# Substitutions in a minibinder against a carboxymuconolactone decarboxylase-like protein

The target was a carboxymuconolactone decarboxylase-like domain-containing protein from the Terrabacteria group.

Target sequence: MTDRTPADAIRDRYRTTLGTVPQGVEDRLQLAGHLGRLPTEEALAALRHIVLTDNPLGPRIQQLVHFGQLLALNHPTPARIHARGALHTGATFTDLIGVTETALITAGVPAYALGTEIVAELVAAERT

Starting binder: GLSEEERAFYESLVEPPDDDGFYSLESFQLVYERGKRLLREKGDEMSPEEREKLKRALRFARVDIRALEKEEARARQ

Here is the predicted structure of the unmutated complex.
């Protein structure tokens, strides 16, 4: 019986969520396996798990901080994902606006505009 | 009730994301269609609270789908 690899655990996560392993993910894992770099992928997965699910701030505050950082870095898709993550852990739309306003001070109008757009989209989606 | 695989999928959708994932329009579409199928086929076997969480998650997944559709349309121009 063949032992499972770290890459198999990662594949299983995508199968659980998507029902398949996207080709880009498979290519990344094949490259890591070929070049002997799967330990990096495993360490990253373990680190992300700890930081994202066992953070001393708790999941709500961790997701809010995460959202604000991604606004400042101007990464729309990840920012939207973590705004949703905050809502799933009990944050309010008002909390998201507070983070967005804080991002205005840190990173200016582009971060603020992105955050207000994301919150407006989620408010609209909640109402449907 | 839900199979072990269906339960794991549900939990992956309604819990805080581990955002180490591959984010593409196709990925969000797969999640959305799978979530709709789960609701249609097994919704009566879920608690009202679980059904509402799933419906909410699906509404939010559409936000990502629409945003990525706009990005792809803009890239073609």
């Amino acid at each position: 019986m063949t032992d499972r690899t770290p890459a198999d655990a990662i594949r299983d996560r995508y199968r659980t969520t998507l029902g398949t392993v996207p080709q880009g993910v498979e290519d990344r894992l094949q490259l890591a396996g070929h070049l002997g770099r799967l330990p990096t992928e495993e360490a990253l997965a373990a680190l992300r798990h700890i930081v994202l699910t066992d953070n001393p701030l708790g999941p709500r505050i961790q997701q809010l901080v995460h959202f604000g950082q991604l606004l400042a870095l101007n990464h729309p898709t990840p920012a939207r994902i973590h705004a949703r993550g905050a809502l799933h852990t009990g944050a309010t739309f008002t909390d998201l606006i507070g983070v967005t306003e804080t991002a205005l001070i840190t990173a200016g109008v582009p971060a603020y505009a992105l955050g207000t757009e994301i919150v407006a989209e989620l408010v609209a989606a909640e109402r449907t | 009730g839900l199979s072990e695989e269906e339960r794991a999928f549900y939990e992956s959708l309604v819990e805080p994301p581990d955002d180490d994932g591959f984010y593409s329009l196709e990925s969000f579409q797969l999640v959305y269609e799978r979530g709709k199928r789960l609701l249609r086929e097994k919704g009566d076997e879920m608690s009202p609270e679980e059904r509402e969480k799933l419906k909410r998650a699906l509404r939010f997944a559409r936000v990502d789908i629409r945003a990525l559709e706009k990005e792809e349309a803009r890239a073609r121009q």

All structures and binding effects here were computed, and would need experiments to confirm them.

## 1. D20L and R59K

In the computational screen, D20L with R59K was predicted to leave binding about unchanged. In the binder's loop, Leu20 exchanged Asp20's packing against target Arg48 for contact with Tyr14. On helix 3, Lys59 lost arginine's salt bridge to target Glu126 but hydrogen-bonded to the nearby backbone. Gains and losses may have cancelled, and neither substitution was kept.

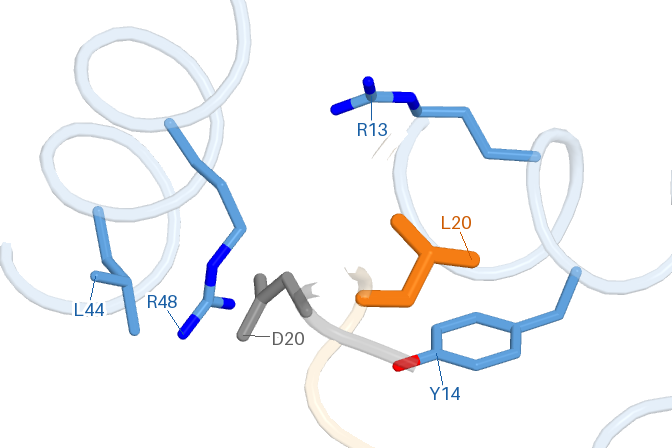
D20L, with the old side chain gray, the new one orange, and target Arg13, Tyr14 and Arg48 blue. These views use one predicted model apiece and draw its polar contacts as dashes; the description keeps to bonds found in a majority of the models.

## 2. F9R and Y23S

Introducing F9R and Y23S lowered predicted affinity. Binder Phe9, on helix 1, had rested against target Thr17, and the loop's Tyr23 against target Thr77 and Ile81. The variant could not be placed reliably, so lost aromatic packing was only a plausible explanation.

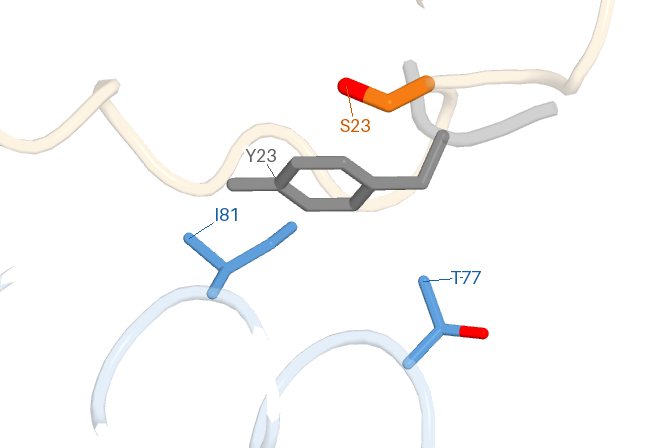
Y23S beside target Thr77 and Ile81.

## 3. Y23Q, L30F and V63L

With Y23Q, L30F and V63L in place, the modeled binder underperformed the running best. Besides removing the Tyr23 ring, this enlarged binder Leu30 (helix 2), next to target Leu18, and binder Val63 (helix 3), next to target Arg80, Glu121 and Leu122. The resulting pose was too uncertain to distinguish crowding from lost packing.

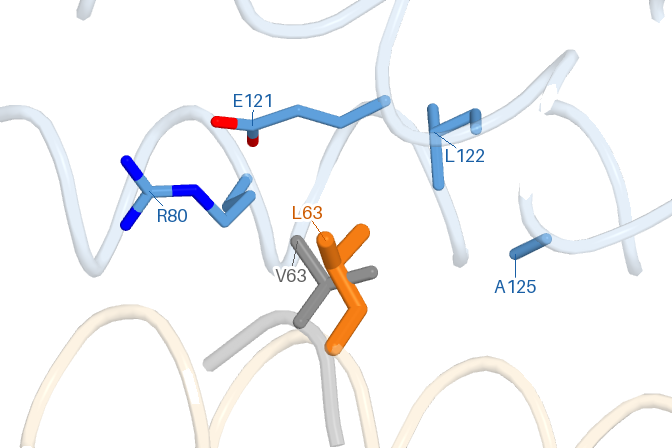
V63L among target Arg80, Glu121 and Leu122.

## 4. L13S, D20H and F60L

When L13S, D20H and F60L were modeled, the complex was about as stable as before. Binder Leu60 retained phenylalanine's contacts with target Arg84, Leu87 and Leu122 but lost His88, Ala125 and Glu126. New hydrogen bonds from binder His20 to target Arg13 and Arg28 may have compensated. Binder position 13 still only grazed target His88, and the starting design stayed.

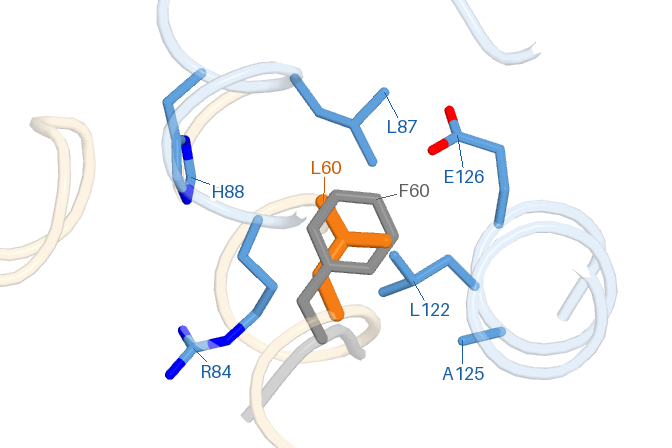
F60L with target Arg84, Leu87, His88 and Leu122.

## 5. G21L, L30S and E71H

The G21L, L30S and E71H variant came out as a weaker predicted binder, with no dependable pose. Binder Gly21 had only brushed target Arg13 and Tyr14, as binder Glu71 had target Thr77. Serine may have sacrificed hydrophobic contact with target Leu18, though its effect was not isolated.

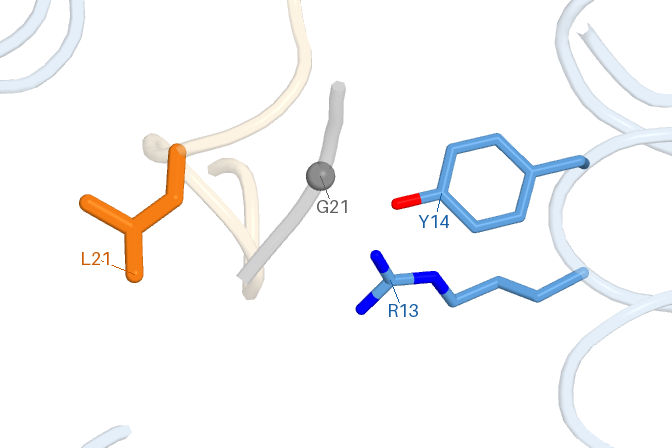
G21L overlaid on the earlier pose, near target Arg13 and Tyr14.

## 6. Y23R and L30S

The Y23R and L30S variant seemed, by prediction, to bind far less strongly than the running best. Its contacts were unresolved, but both substitutions put strongly polar groups where the binder had covered hydrophobic side chains, target Ile81 and Leu18.

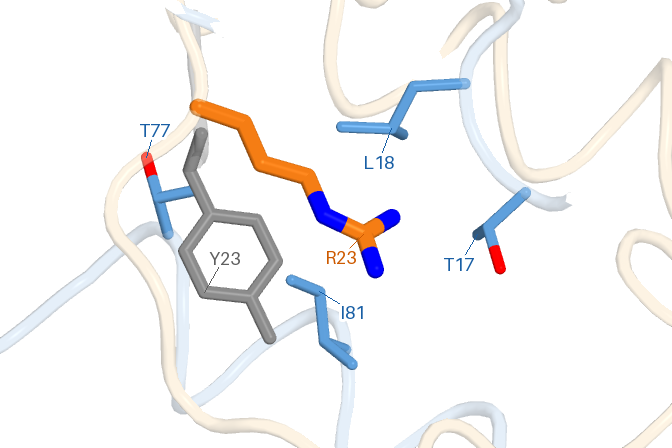
Y23R with target Thr17, Leu18, Thr77 and Ile81.

## 7. G21Q and V63E

The screen predicted that G21Q with V63E would weaken binding. Glutamine replaced a flexible loop glycine, while binder Glu63 brought a negative charge to valine's site beside target Glu121 and Leu122. Repulsion or charge burial was conceivable, but there was no trustworthy structure to check.

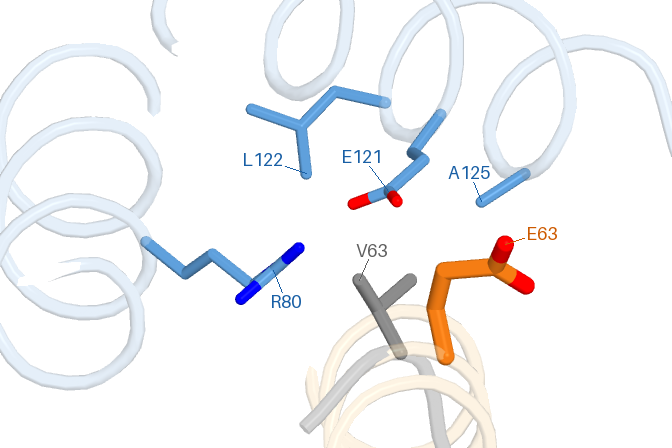
V63E near target Arg80, Glu121 and Leu122.

## 8. R56S, A57V and V63K

Introducing R56S, A57V and V63K into helix 3 sharply lowered predicted affinity and left the pose uncertain. Serine could not reproduce binder Arg56's salt bridge to target Glu126, and binder Ala57 had scarcely reached target His88. Lysine, like glutamate, may have fitted poorly where the compact Val63 had sat.

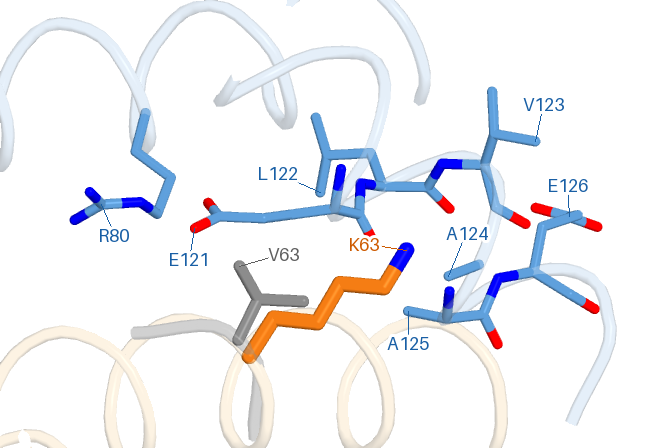
V63K overlaid on the earlier pose, with target Arg80, Glu121, Leu122 and Glu126.

## 9. P16Y and F22D

With P16Y and F22D in its loop, the binder was predicted to fall short of the running best. Binder Pro16 had lain against target Gln63 and Thr89, and binder Phe22 against target Pro22 and Val25. Aspartate probably suited that nonpolar patch badly, although no clear binding arrangement emerged.

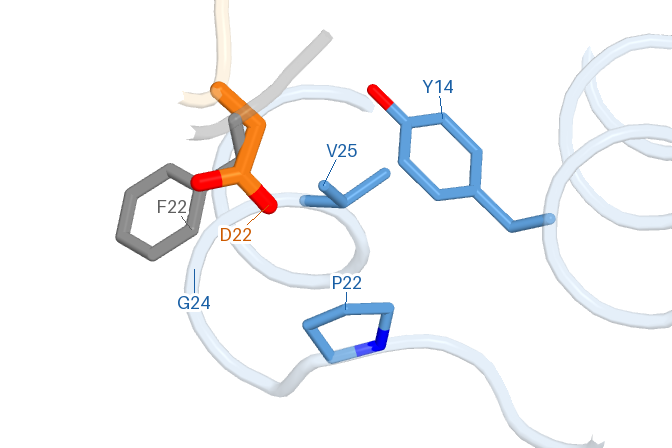
F22D beside target Tyr14, Pro22 and Val25.

## 10. V14N, D20E and G21E

When V14N, D20E and G21E were modeled, the complex was stabilized, and this became the running best. Binder Asp20 had leaned on target Arg48; the longer Glu20 instead hydrogen-bonded to target His82, taking over from binder Asp19. Binder Asn14 and Glu21 remained marginal, while Ser12 gained a hydrogen bond to target Thr17. Glutamate's reach may have helped, but the three substitutions were not tested separately.

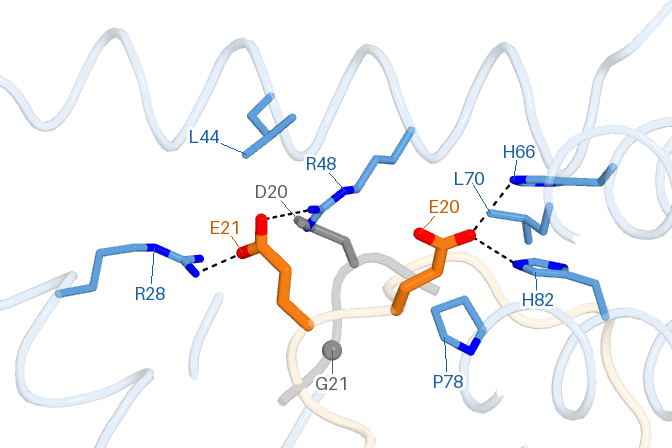
D20E and G21E with target Arg28, Arg48 and His82.

## 11. E20N and S27K

For the E20N and S27K variant, the prediction was weaker binding. Asparagine shortened and neutralized the side chain that had reached target His82, and lysine added bulk and charge where binder Ser27 had met target Leu18. Without a reliable pose, either could have been responsible.

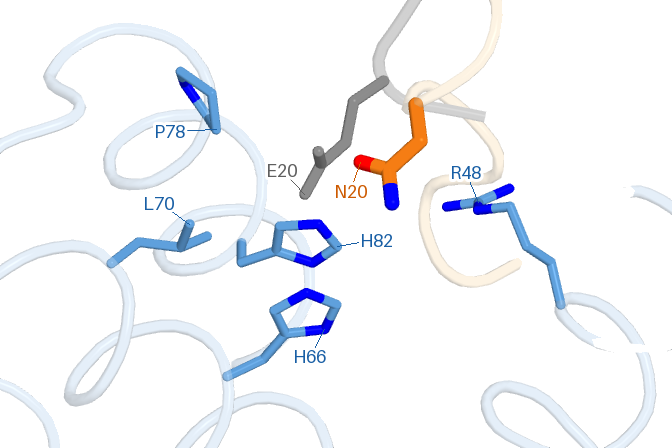
E20N near target Arg48, His66 and His82.

## 12. A8V and D18R

The A8V and D18R variant seemed to bind less strongly than the running best in the model. Both positions gained contact: binder Val8 with target Thr16, and binder Arg18 with target His49, Leu52 and Thr53. However, Arg18 also approached target Arg13, and binder Ser12 lost its hydrogen bond. Repulsion between the arginines may have outweighed the added packing.

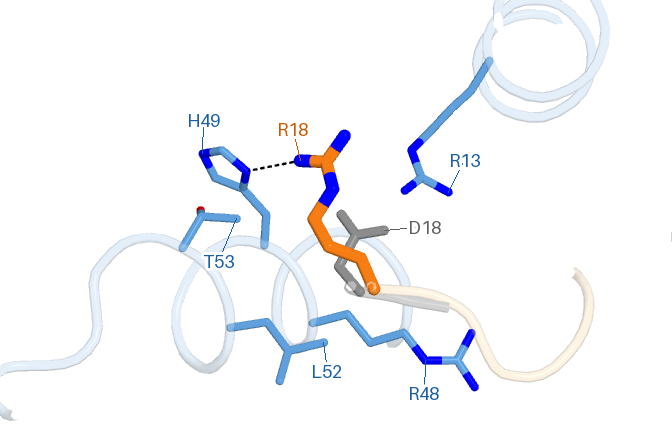
D18R among target Arg13, His49, Leu52 and Thr53.

## 13. S12F and P16A

In the screen, S12F with P16A was predicted to strengthen binding, and both were carried forward. The binder shifted, with Phe12 trading serine's hydrogen bond for packing across target Thr17, Leu18 and Ile81. Binder Pro16 had by then made only glancing contacts, whereas Ala16 touched target Ile81 and hydrogen-bonded through its backbone to target Arg48 and His82. Removing proline frees a backbone NH and loosens the chain, which may have permitted this fit.

Helix 1 also engaged further: binder Tyr10 met target His88, and binder Glu11 formed a salt bridge with target Arg13.

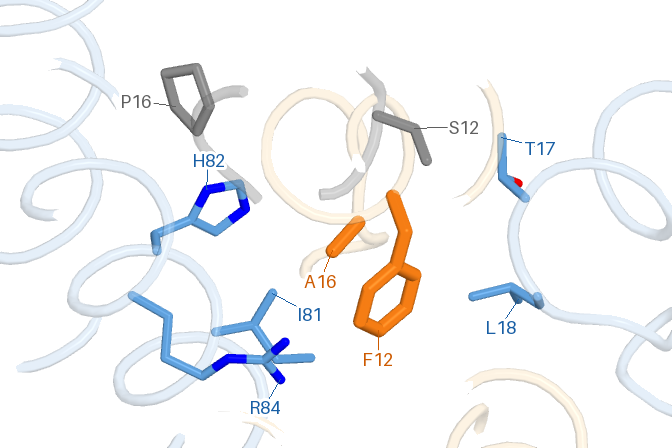
P16A and S12F, with the old binder overlaid on the new pose, near target Thr17, Leu18, Ile81 and His82.

## 14. A16M and R56M

Introducing A16M and R56M greatly lowered predicted affinity. Binder Met16 still touched target Ile81 but lost the backbone bonds to Arg48 and His82, and the pose moved, perhaps to accommodate its bulk. The binder's uncharged Met56 packed against target Glu126, without arginine's salt bridge or its bond to the target Leu87 backbone.

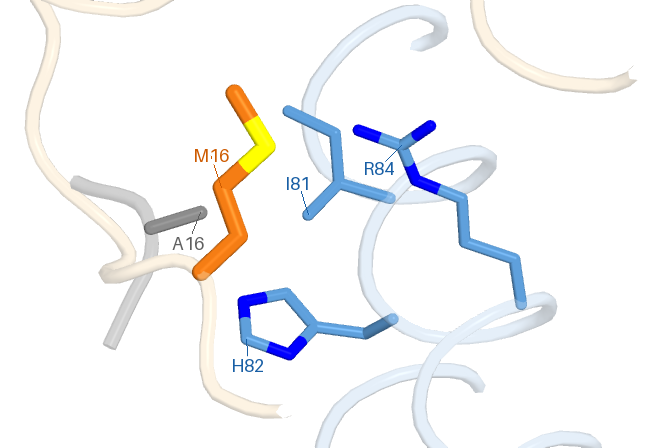
A16M beside target Ile81, His82 and Arg84.

## 15. A8Q and N14E

With A8Q and N14E in place, the binder was predicted to outbind the running best, and replaced it. Binder Gln8 rested on target Thr16, as alanine had. Binder Glu14 gave up asparagine's hydrogen bond to target Gln63 and merely skimmed the surface. The contacts did not explain the gain.

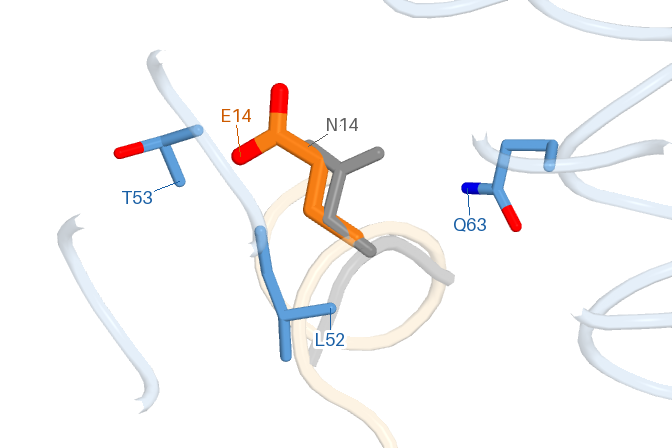
N14E near target Leu52, Thr53 and Gln63.

## 16. E5D and L13F

When E5D and L13F were modeled, the complex was destabilized. Binder position 5 had no consistent contact either way. Binder Phe13 kept leucine's backbone bonds to target Gln63 and His82 but lost contact with His88, while binder Phe12 and Val31 came off target Leu18. The larger ring may have disturbed the surrounding fit.

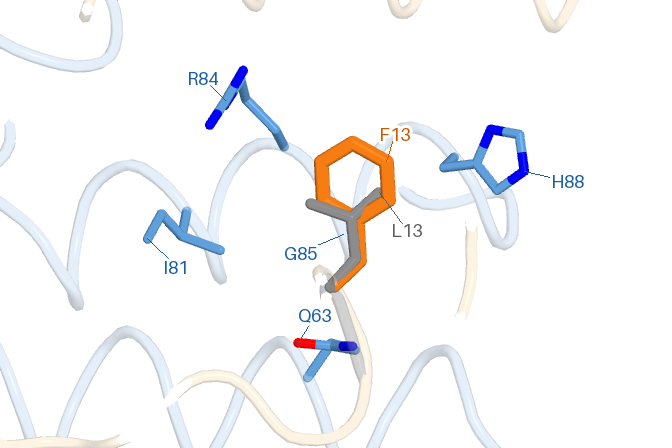
L13F with target Gln63, Arg84, Gly85 and His88.

## 17. E14V and E15Y

The E14V and E15Y variant came out far worse in predicted binding. Binder Glu15 had made a salt bridge to target Arg13 and hydrogen bonds to Arg48 and His49. In a shifted pose, Tyr15 lay against target Thr89 instead, and the binder's formerly peripheral position 14 against target His88. These contacts probably could not replace the polar network.

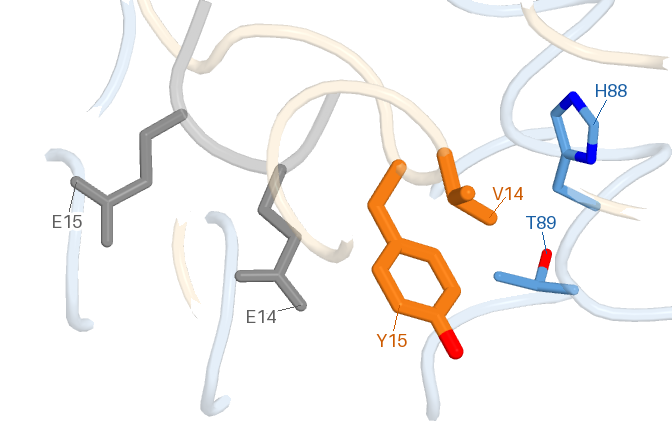
E15Y and E14V, with the old binder overlaid on the new pose, near target His88 and Thr89.

## 18. L13V, P17I and A61G

The L13V, P17I and A61G variant was computed to bind much less strongly than the running best, and its placement was unreliable. Binder Leu13 had covered target Arg84, Gly85 and His88, binder Pro17 had touched target Leu18, and binder Ala61 had hardly reached target Arg84. Valine and glycine favor helices less than the residues they replaced, which may have contributed.

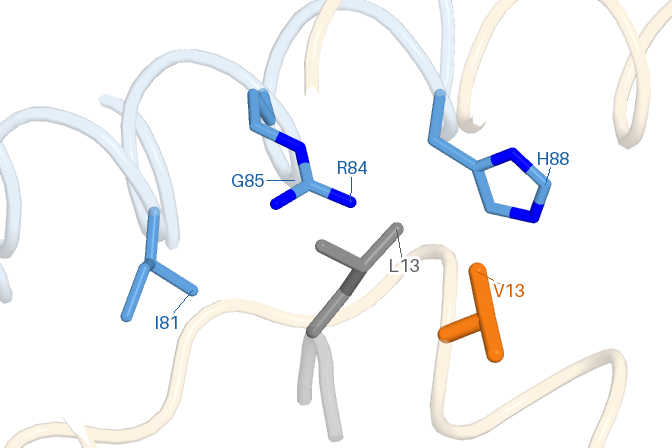
L13V overlaid on the earlier pose, near target Arg84, Gly85 and His88.

## 19. L13F, E15Y and D64E

The screen predicted that L13F, E15Y and D64E would weaken binding substantially. Binder Phe13 lost packing against target Gly85 and His88. Binder Tyr15 preserved glutamate's hydrogen bonds but not its salt bridge to target Arg13. Binder Glu64 paired with target Arg80 alone, where aspartate had also engaged Arg84. Poorer charge pairing plausibly compounded the lost packing.

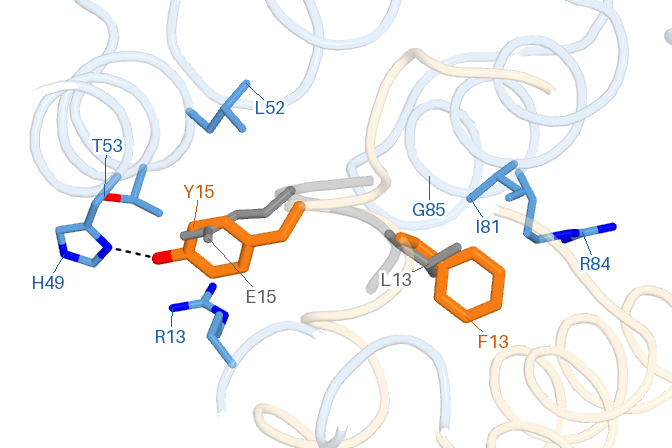
E15Y and L13F with target Arg13, His49, Arg84 and Gly85.

## The resulting design and the target's preferences

Variant 15 was the overall best, with far better predicted binding than the start. It carried A8Q, S12F, V14E (by way of asparagine), P16A, D20E and G21E.

Final binder: GLSEEERQFYEFLEEAPDDEEFYSLESFQLVYERGKRLLREKGDEMSPEEREKLKRALRFARVDIRALEKEEARARQ

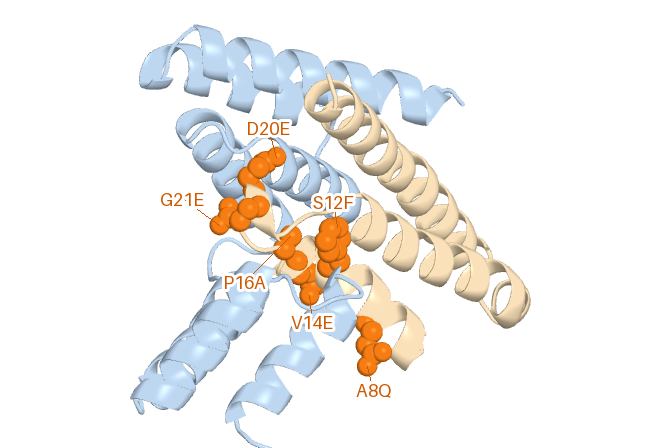
The final complex, with the target pale blue, the binder pale orange, and side chains differing from the start as orange spheres.

Because substitutions came in groups, individual preferences remained inferences. On helix 1 and the following loop, the predictions favored an aromatic Phe12 across target Leu18 and Ile81, leucine at 13, and a small Ala16 whose backbone reached target Arg48 and His82. They also favored keeping the nonpolar packing of binder Phe22, Tyr23, Leu30 and Val63. Binder Phe60 packed broadly, although one variant tolerated leucine there.

Among charges, the predictions favored binder Glu11 and Glu15 facing target Arg13, binder Asp64 facing target Arg80 and Arg84, and binder Arg56 facing target Glu126. They disfavored variants that removed the charge at binder position 15 or 56, put arginine near target Arg13, enlarged binder position 13 or 16, or replaced the packing residues with polar ones.